An exposed protein strand poses a particular chemical problem: its backbone groups already bond to water, so a binder must replace those hydrogen bonds while fitting the greasy and charged side chains nearby. Such strands line this site on an ADP ribosyltransferase domain-containing protein from Bacteroidales.

Target sequence: MNIEDLQPIVETIYQHNPSAYKRGGDVELLNSHIKAMQHLKEVNKIHYKEYNLTDLEALSIVILEGFGSSRFIQEPLYNRRKSNALTEVLIQNLDKALRKVPKNTHPVLYANDGFMRGNNRIGDIFTITGFFTTSKDDFDNAHSIKWIIEPLPEGQTKAHEIYKIYNHGEDCPYPEYQVEFERGAKFEITDIKKR

Starting minibinder, 78 residues: MKEKLLALIKERMDYLIEHGKSYGDAKELEHLDDTQEALENDYDLTEGEIEYKIAVLSGDAEPLTFRIRRVPDDVPDR

This is the structural model for those sequences.
Amino acid sequence: MNIEDLQPIVETIYQHNPSAYKRGGDVELLNSHIKAMQHLKEVNKIHYKEYNLTDLEALSIVILEGFGSSRFIQEPLYNRRKSNALTEVLIQNLDKALRKVPKNTHPVLYANDGFMRGNNRIGDIFTITGFFTTSKDDFDNAHSIKWIIEPLPEGQTKAHEIYKIYNHGEDCPYPEYQVEFERGAKFEITDIKKR
Amino acid sequence: MKEKLLALIKERMDYLIEHGKSYGDAKELEHLDDTQEALENDYDLTEGEIEYKIAVLSGDAEPLTFRIRRVPDDVPDR
């Protein structure tokens, strides 16, 4: 499936919803990500053919890393938005893409998260239903929950260095060096501290 | 509770837009924007999550740091 194969899916879902095509609407946002990927290709800042990703698989990573991406990927996975044929295709292609992206090599990963994740006791084991976005770099943040993540010691971690495909923020002063866990990753809480 | 959190988010976002300098400031702004969208679209945030975020943004509590370790997929939640 290629990027142009999204067009009939989008038309089926949105053709009678003109607000979807206006600024801030779902179609306008999707098109902005497609345009962003074309620009990244033109300036040689996205690298995916050497990892055997399709154009659509690479787009799913660009969308995941992009502003407002939660509408298409994470919100449907958390049942915060209704799933449809577009979100299903994007999530499936992201699953496939991640398995082709180089596996994590970093001994510790970091995240700053705006939402609490279930009950919060040492020894709790919980599942992250969606994709879990982390970084190899510890970016400090005053008001978000900080996560310090110890990955599994071998290929069982199922986390992938997506910054090797596209390092989001490199067009700004703060490249993000994102490492993405496949959806459904499970974790044990080993320590809780106030900052 | 939602209205109080929305007001605090707006105040903090306005501050970060004007004065933010670090990558951490930019990520905080992004997370606040996500929380604002969740509240405005009636996405489910628990009452405890809302109370926690109010306390942190008001300066009444410090944000948490969790240490977590990846466990195999066949380990049940608990």

Every structure and every effect on binding described here comes from computation rather than experiment.

Binder residues 64 to 70 form a strand that pairs with the target backbone around Ile148 on one side and Thr190 on the other. The binder's helices meet target Phe115, Phe139 and His143, and its tail lies along target Ile125. Each round makes swaps in the running best, initially the starting design.

Round 1 makes E37D/D77A. Binder Glu37 sits near the like-charged target Glu75, while Asp77 touches target Ile125 and Phe126, hydrogen-bonds to Thr127 and forms a salt bridge with Lys186. Predicted affinity is essentially unchanged. Asp37 has no stable contact and Ala77 only grazes the target, suggesting that the tail's salt bridge is dispensable here.

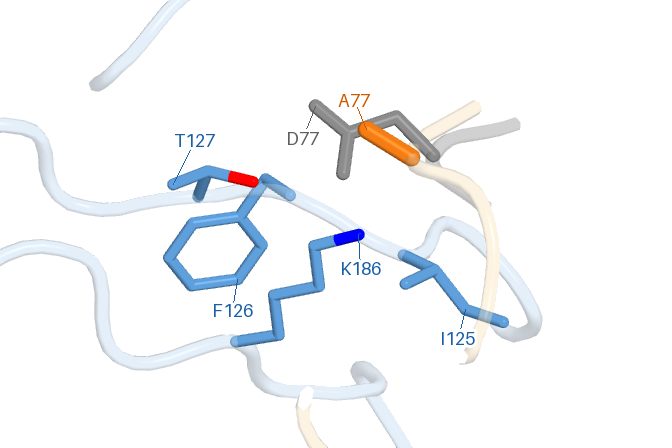
D77A beside target Ile125, Phe126, Thr127 and Lys186, with the old side chain gray, the new one orange and target residues blue. These views use one predicted model apiece and draw its polar contacts as dashes; the description keeps to bonds found in a majority of the models.

Round 2 tries E62R/L64Y. Binder Glu62 skims target Lys194 and Arg195, and Leu64 rests against target Ile192 and Lys194. The pair is computed to be neutral. Arg62 bonds to the backbone of target Arg195 and Tyr64 reaches target Met116, so extra contacts need not improve a prediction.

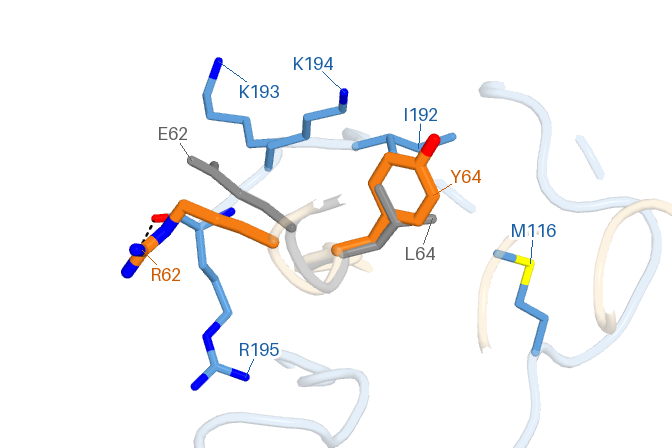
L64Y and E62R with target Met116, Ile192, Lys194 and Arg195.

Round 3 introduces R67H/R78K. Binder Arg67 lies against target Ile148 and Asp191, while Arg78 bonds to the backbone of target Gly123 and pairs with Glu188. Affinity is expected to stay about level. Lys78 loses both of those links, but each position keeps its own backbone hydrogen bonds, which may matter more.

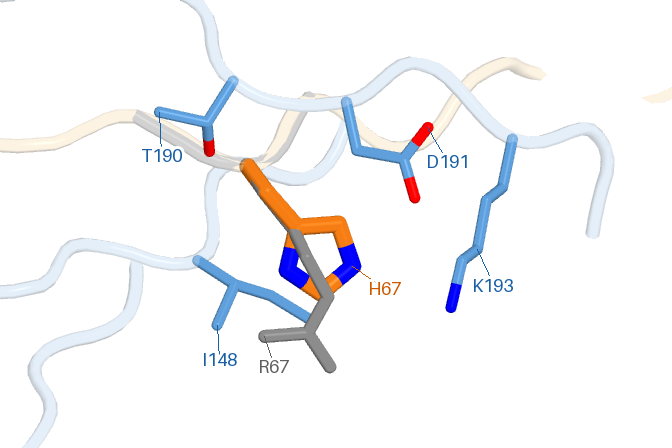
R67H among target Ile148, Thr190, Asp191 and Lys193.

Round 4 combines A38R/E62R. Binder Ala38 has no lasting partner, and Glu62 lightly brushes target Lys194 and Arg195. Predicted affinity hardly moves. Arg62 again bonds to target Arg195, while Arg38 meets target Phe115 but approaches the positive Arg80. Gains and costs may cancel.

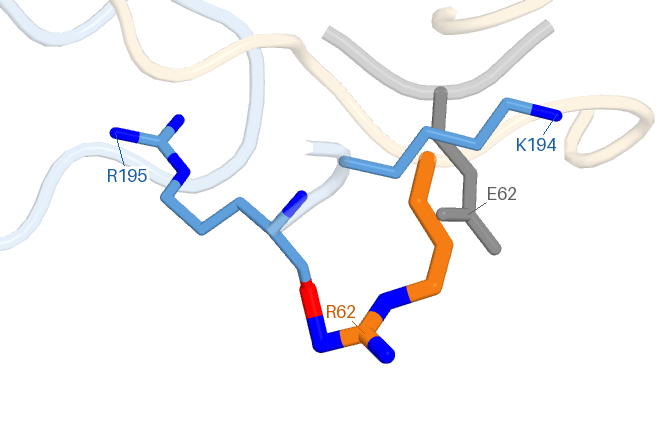
E62R next to target Lys194 and Arg195.

In round 5, K21R/D77E changes binder Lys21, which has no regular target contact, and Asp77, the partner of target Lys186. The computed effect is negligible. Arg21 remains unengaged, and Glu77 gives up the salt bridge while bonding to target Thr127, again suggesting a tolerant tail position.

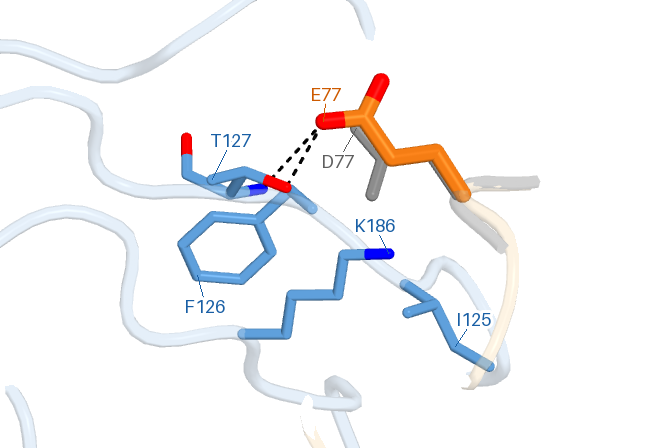
D77E with target Ile125, Phe126, Thr127 and Lys186.

Round 6 makes Y43F/D44S/E49Q. Binder Tyr43 leans on target Arg80, Asp44 grazes it, and Glu49 touches target Met116. No appreciable change in affinity is predicted. Phe43 keeps its contact, Ser44 has none, and Gln49 bonds to the Met116 backbone. The tyrosine hydroxyl appears unnecessary.

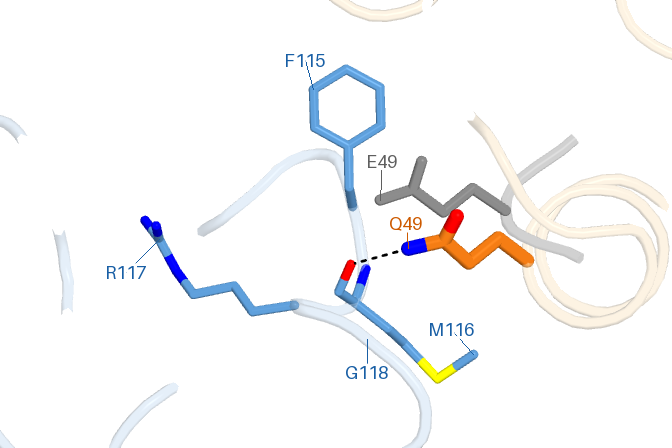
E49Q near target Phe115, Met116, Arg117 and Gly118.

Round 7 tries I68L/D77L. Binder Ile68 nestles among target Phe126, Trp147, Ile149, Phe187 and Ile189, while Asp77 pairs with target Lys186. Predicted affinity holds steady. Leu68 retains those hydrophobic neighbors, and Leu77 lies against Lys186 without a charge pair. The pocket seems to accept either leucine or isoleucine.

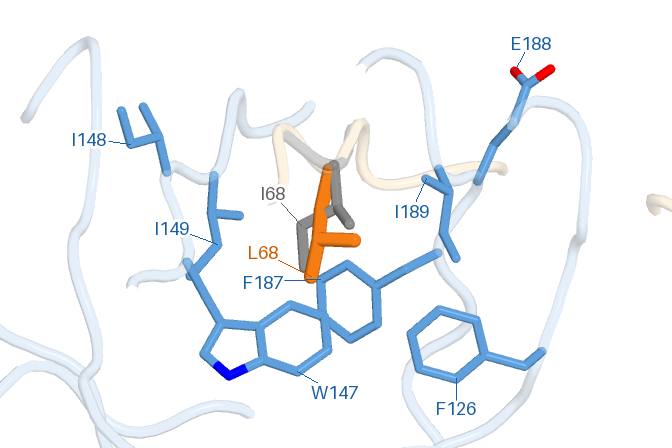
I68L among target Phe126, Trp147, Ile149, Phe187 and Ile189.

Round 8 introduces A38M/R67N/D77Y. Binder Ala38 is unengaged, Arg67 touches target Ile148 and Asp191, and Asp77 bonds to target Thr127 and Lys186. Together the swaps are computed to be neutral. Met38 just reaches target Arg80, and Tyr77 finds no stable partner. Asn67 preserves the strand pairing, probably the main job of that position.

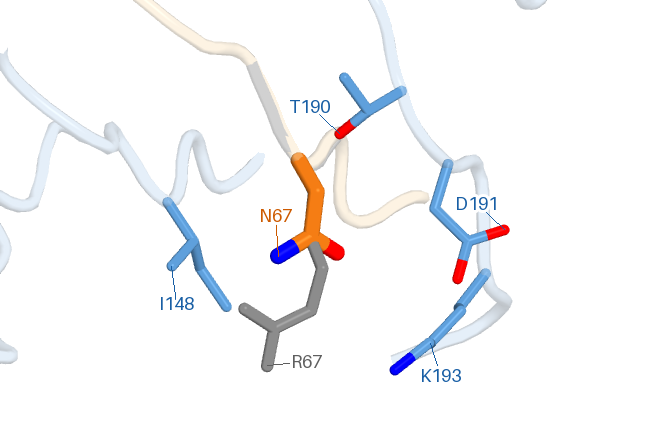
R67N with target Ile148, Thr190, Asp191 and Lys193.

Round 9 combines A38R/V56L/R70M. Binder Ala38 lacks a partner, Val56 touches target His143, and Arg70 lies among target Pro151, Leu152, Phe181 and Phe187, bonding to the Thr157 backbone. Expected affinity is much the same. Arg38 again nears target Phe115 and Arg80, Leu56 only skims His143, and Met70 keeps most of the packing. Position 70 apparently needs no positive charge.

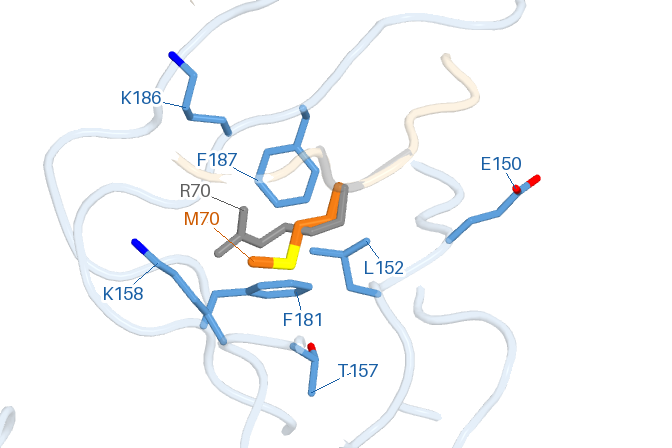
R70M among target Leu152, Thr157, Lys158, Phe181 and Phe187.

In round 10, D33H/L64I changes binder Asp33, which has no steady partner, and Leu64, which rests on target Ile192 and Lys194. Predicted affinity stays level, leaving the starting design as the running best. His33 remains unengaged, and Ile64 loses that packing but keeps its backbone bond to target Lys146. With round 2, this suggests that the side chain at 64 contributes little.

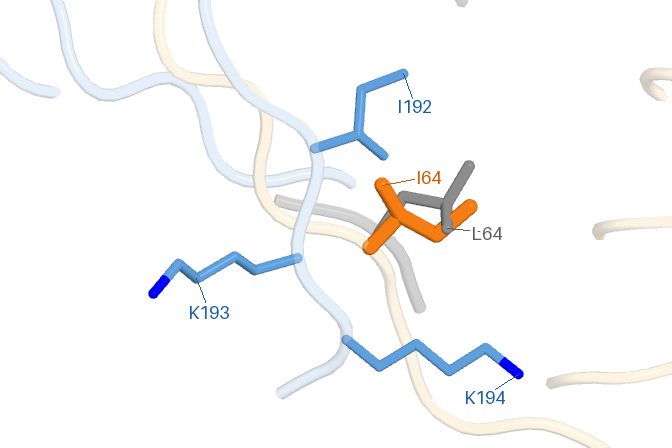
L64I beside target Ile192, Lys193 and Lys194.

Round 11 makes Y23I/H31N/R70Q. Binder Tyr23 touches target Phe139, Tyr174 and Glu176; His31 bonds to target Asn112 and Ser144; and Arg70 occupies the pocket by target Phe181 and Phe187. Predicted affinity is much higher, and this design becomes the running best. Ile23 keeps the same neighbors, while Asn31 retains the Ser144 bond but leaves Asn112. Gln70 hydrogen-bonds to target Thr157 and the Leu152 backbone. A neutral amide may suit this partly greasy pocket because it satisfies polar groups, as methionine does poorly, without burying a charge. The swaps arrive together, however, so none can claim the gain alone.

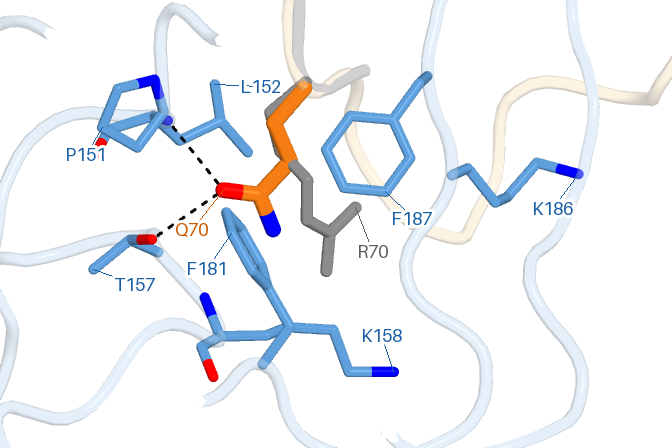
R70Q among target Pro151, Leu152, Thr157, Phe181 and Phe187.

Round 12 tries E37K/Y43Q/R69E. Binder Glu37 is near target Glu75, Tyr43 leans on target Arg80, and Arg69 forms a salt bridge with target Glu188. The set is computed to be strongly unfavorable and is dropped. Lys37 finds no partner, and Gln43 scarcely reaches Arg80. Glu69 keeps its backbone pairing but loses the salt bridge and sits close to target Glu150. Reversing the charge between acidic residues is a plausible cause, although losing the ring at 43 may contribute.

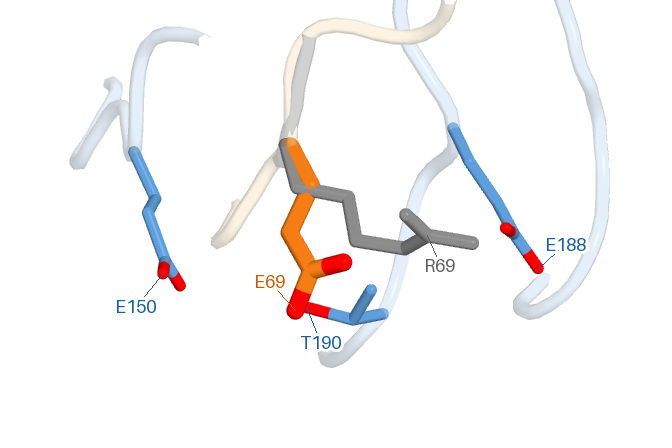
R69E with target Glu150, Glu188 and Thr190.

Round 13 introduces R12F/D77Q. Binder Arg12 touches and hydrogen-bonds to target His143, and Asp77 pairs with target Lys186. These swaps are expected to reduce affinity sharply and are not kept. Phe12 touches His143 without the bond, and Gln77 bonds to target Thr127 without the salt bridge. Both links also disappear in rounds 5, 7 and 8 at no net predicted cost, so their loss does not readily explain the result. The earlier tolerance at 77 casts suspicion on Phe12, though the surrounding design now differs.

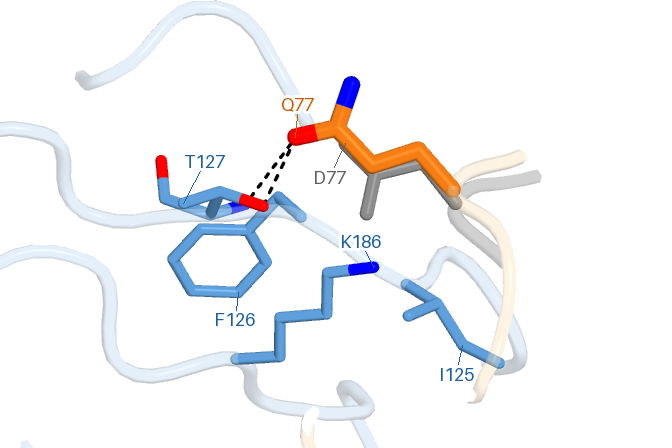
D77Q beside target Ile125, Phe126, Thr127 and Lys186.

Round 14 combines G24A/K27H/T65S. The backbone of binder Gly24 bonds to target Asn141, Lys27 pairs with target Glu176, and Thr65 rests on target Lys146 and Ile148. Predicted affinity is lower, so the running best stands. Ala24 touches Asn141 without the bond, His27 makes only glancing contacts, and Ser65 trades its packing for target Arg195. Binder Ile23 also leaves target Phe139. The added methyl at 24 may displace the helix, or the missing one at 65 may loosen the strand's packing.

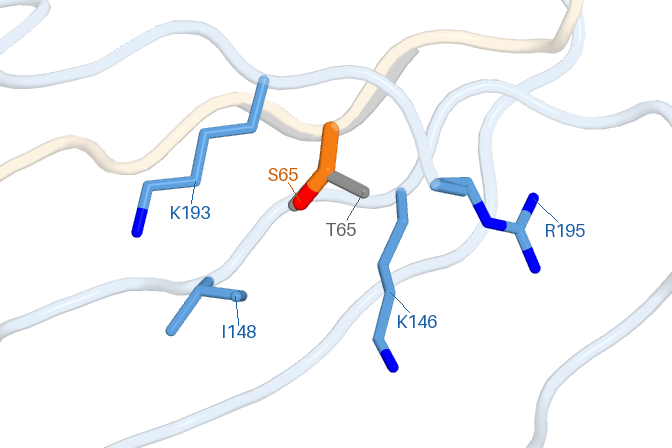
T65S with target Lys146, Ile148, Lys193 and Arg195.

Round 15 makes K27H/E37D. Binder Lys27 forms its salt bridge with target Glu176, and Glu37 lies near target Glu75. The pair is expected to enhance affinity and is carried forward. His27 now hydrogen-bonds to target Asn112 and Glu176 and rests against Phe139, while Asp37 still faces a like charge. The histidine is the likelier contributor, although it is never tested alone. Its poorer contacts in round 14 suggest that its fit depends on the accompanying swaps.

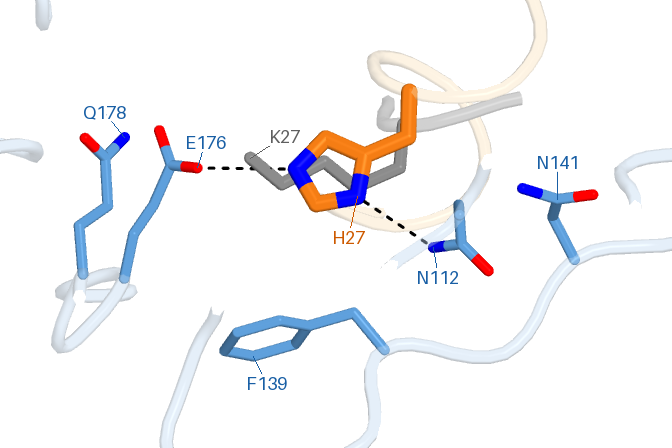
K27H among target Asn112, Phe139, Asn141 and Glu176.

The overall best carries Y23I/K27H/H31N/E37D/R70Q, from rounds 11 and 15. Its interface is modelled with confidence, and its predicted affinity is far higher than that of the starting design.

Final sequence: MKEKLLALIKERMDYLIEHGKSIGDAHELENLDDTQDALENDYDLTEGEIEYKIAVLSGDAEPLTFRIRQVPDDVPDR

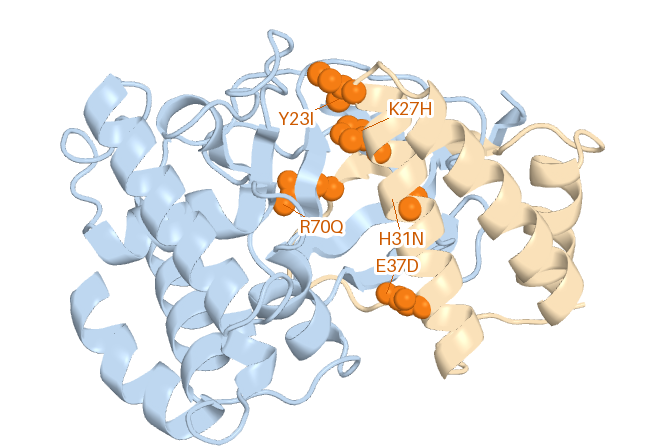
The final complex, with the target pale blue, the binder pale orange and side chains that differ from the start as orange spheres.

The predictions favor a binder whose strand at 64 to 70 pairs with the target on both sides, with Phe66 and an aliphatic residue at 68 filling the hydrophobic patch around target Trp147. They favor arginine at 69 beside target Glu188 and a neutral amide at 70 near target Thr157. On the binder's helices, the preferred combination is Arg12, hydrophobic Ile23, glycine at 24, a hydrogen-bonding ring at 27 and a small amide at 31. These preferences rest on grouped swaps, or on contacts alone for Phe66.

Binder positions 62, 64, 67 and 77 appear tolerant in the starting design, and new contacts there bring little predicted benefit. The predictions disfavor combinations that put an acid at 69, place an aromatic ring at 12, or enlarge Gly24 while trimming Thr65.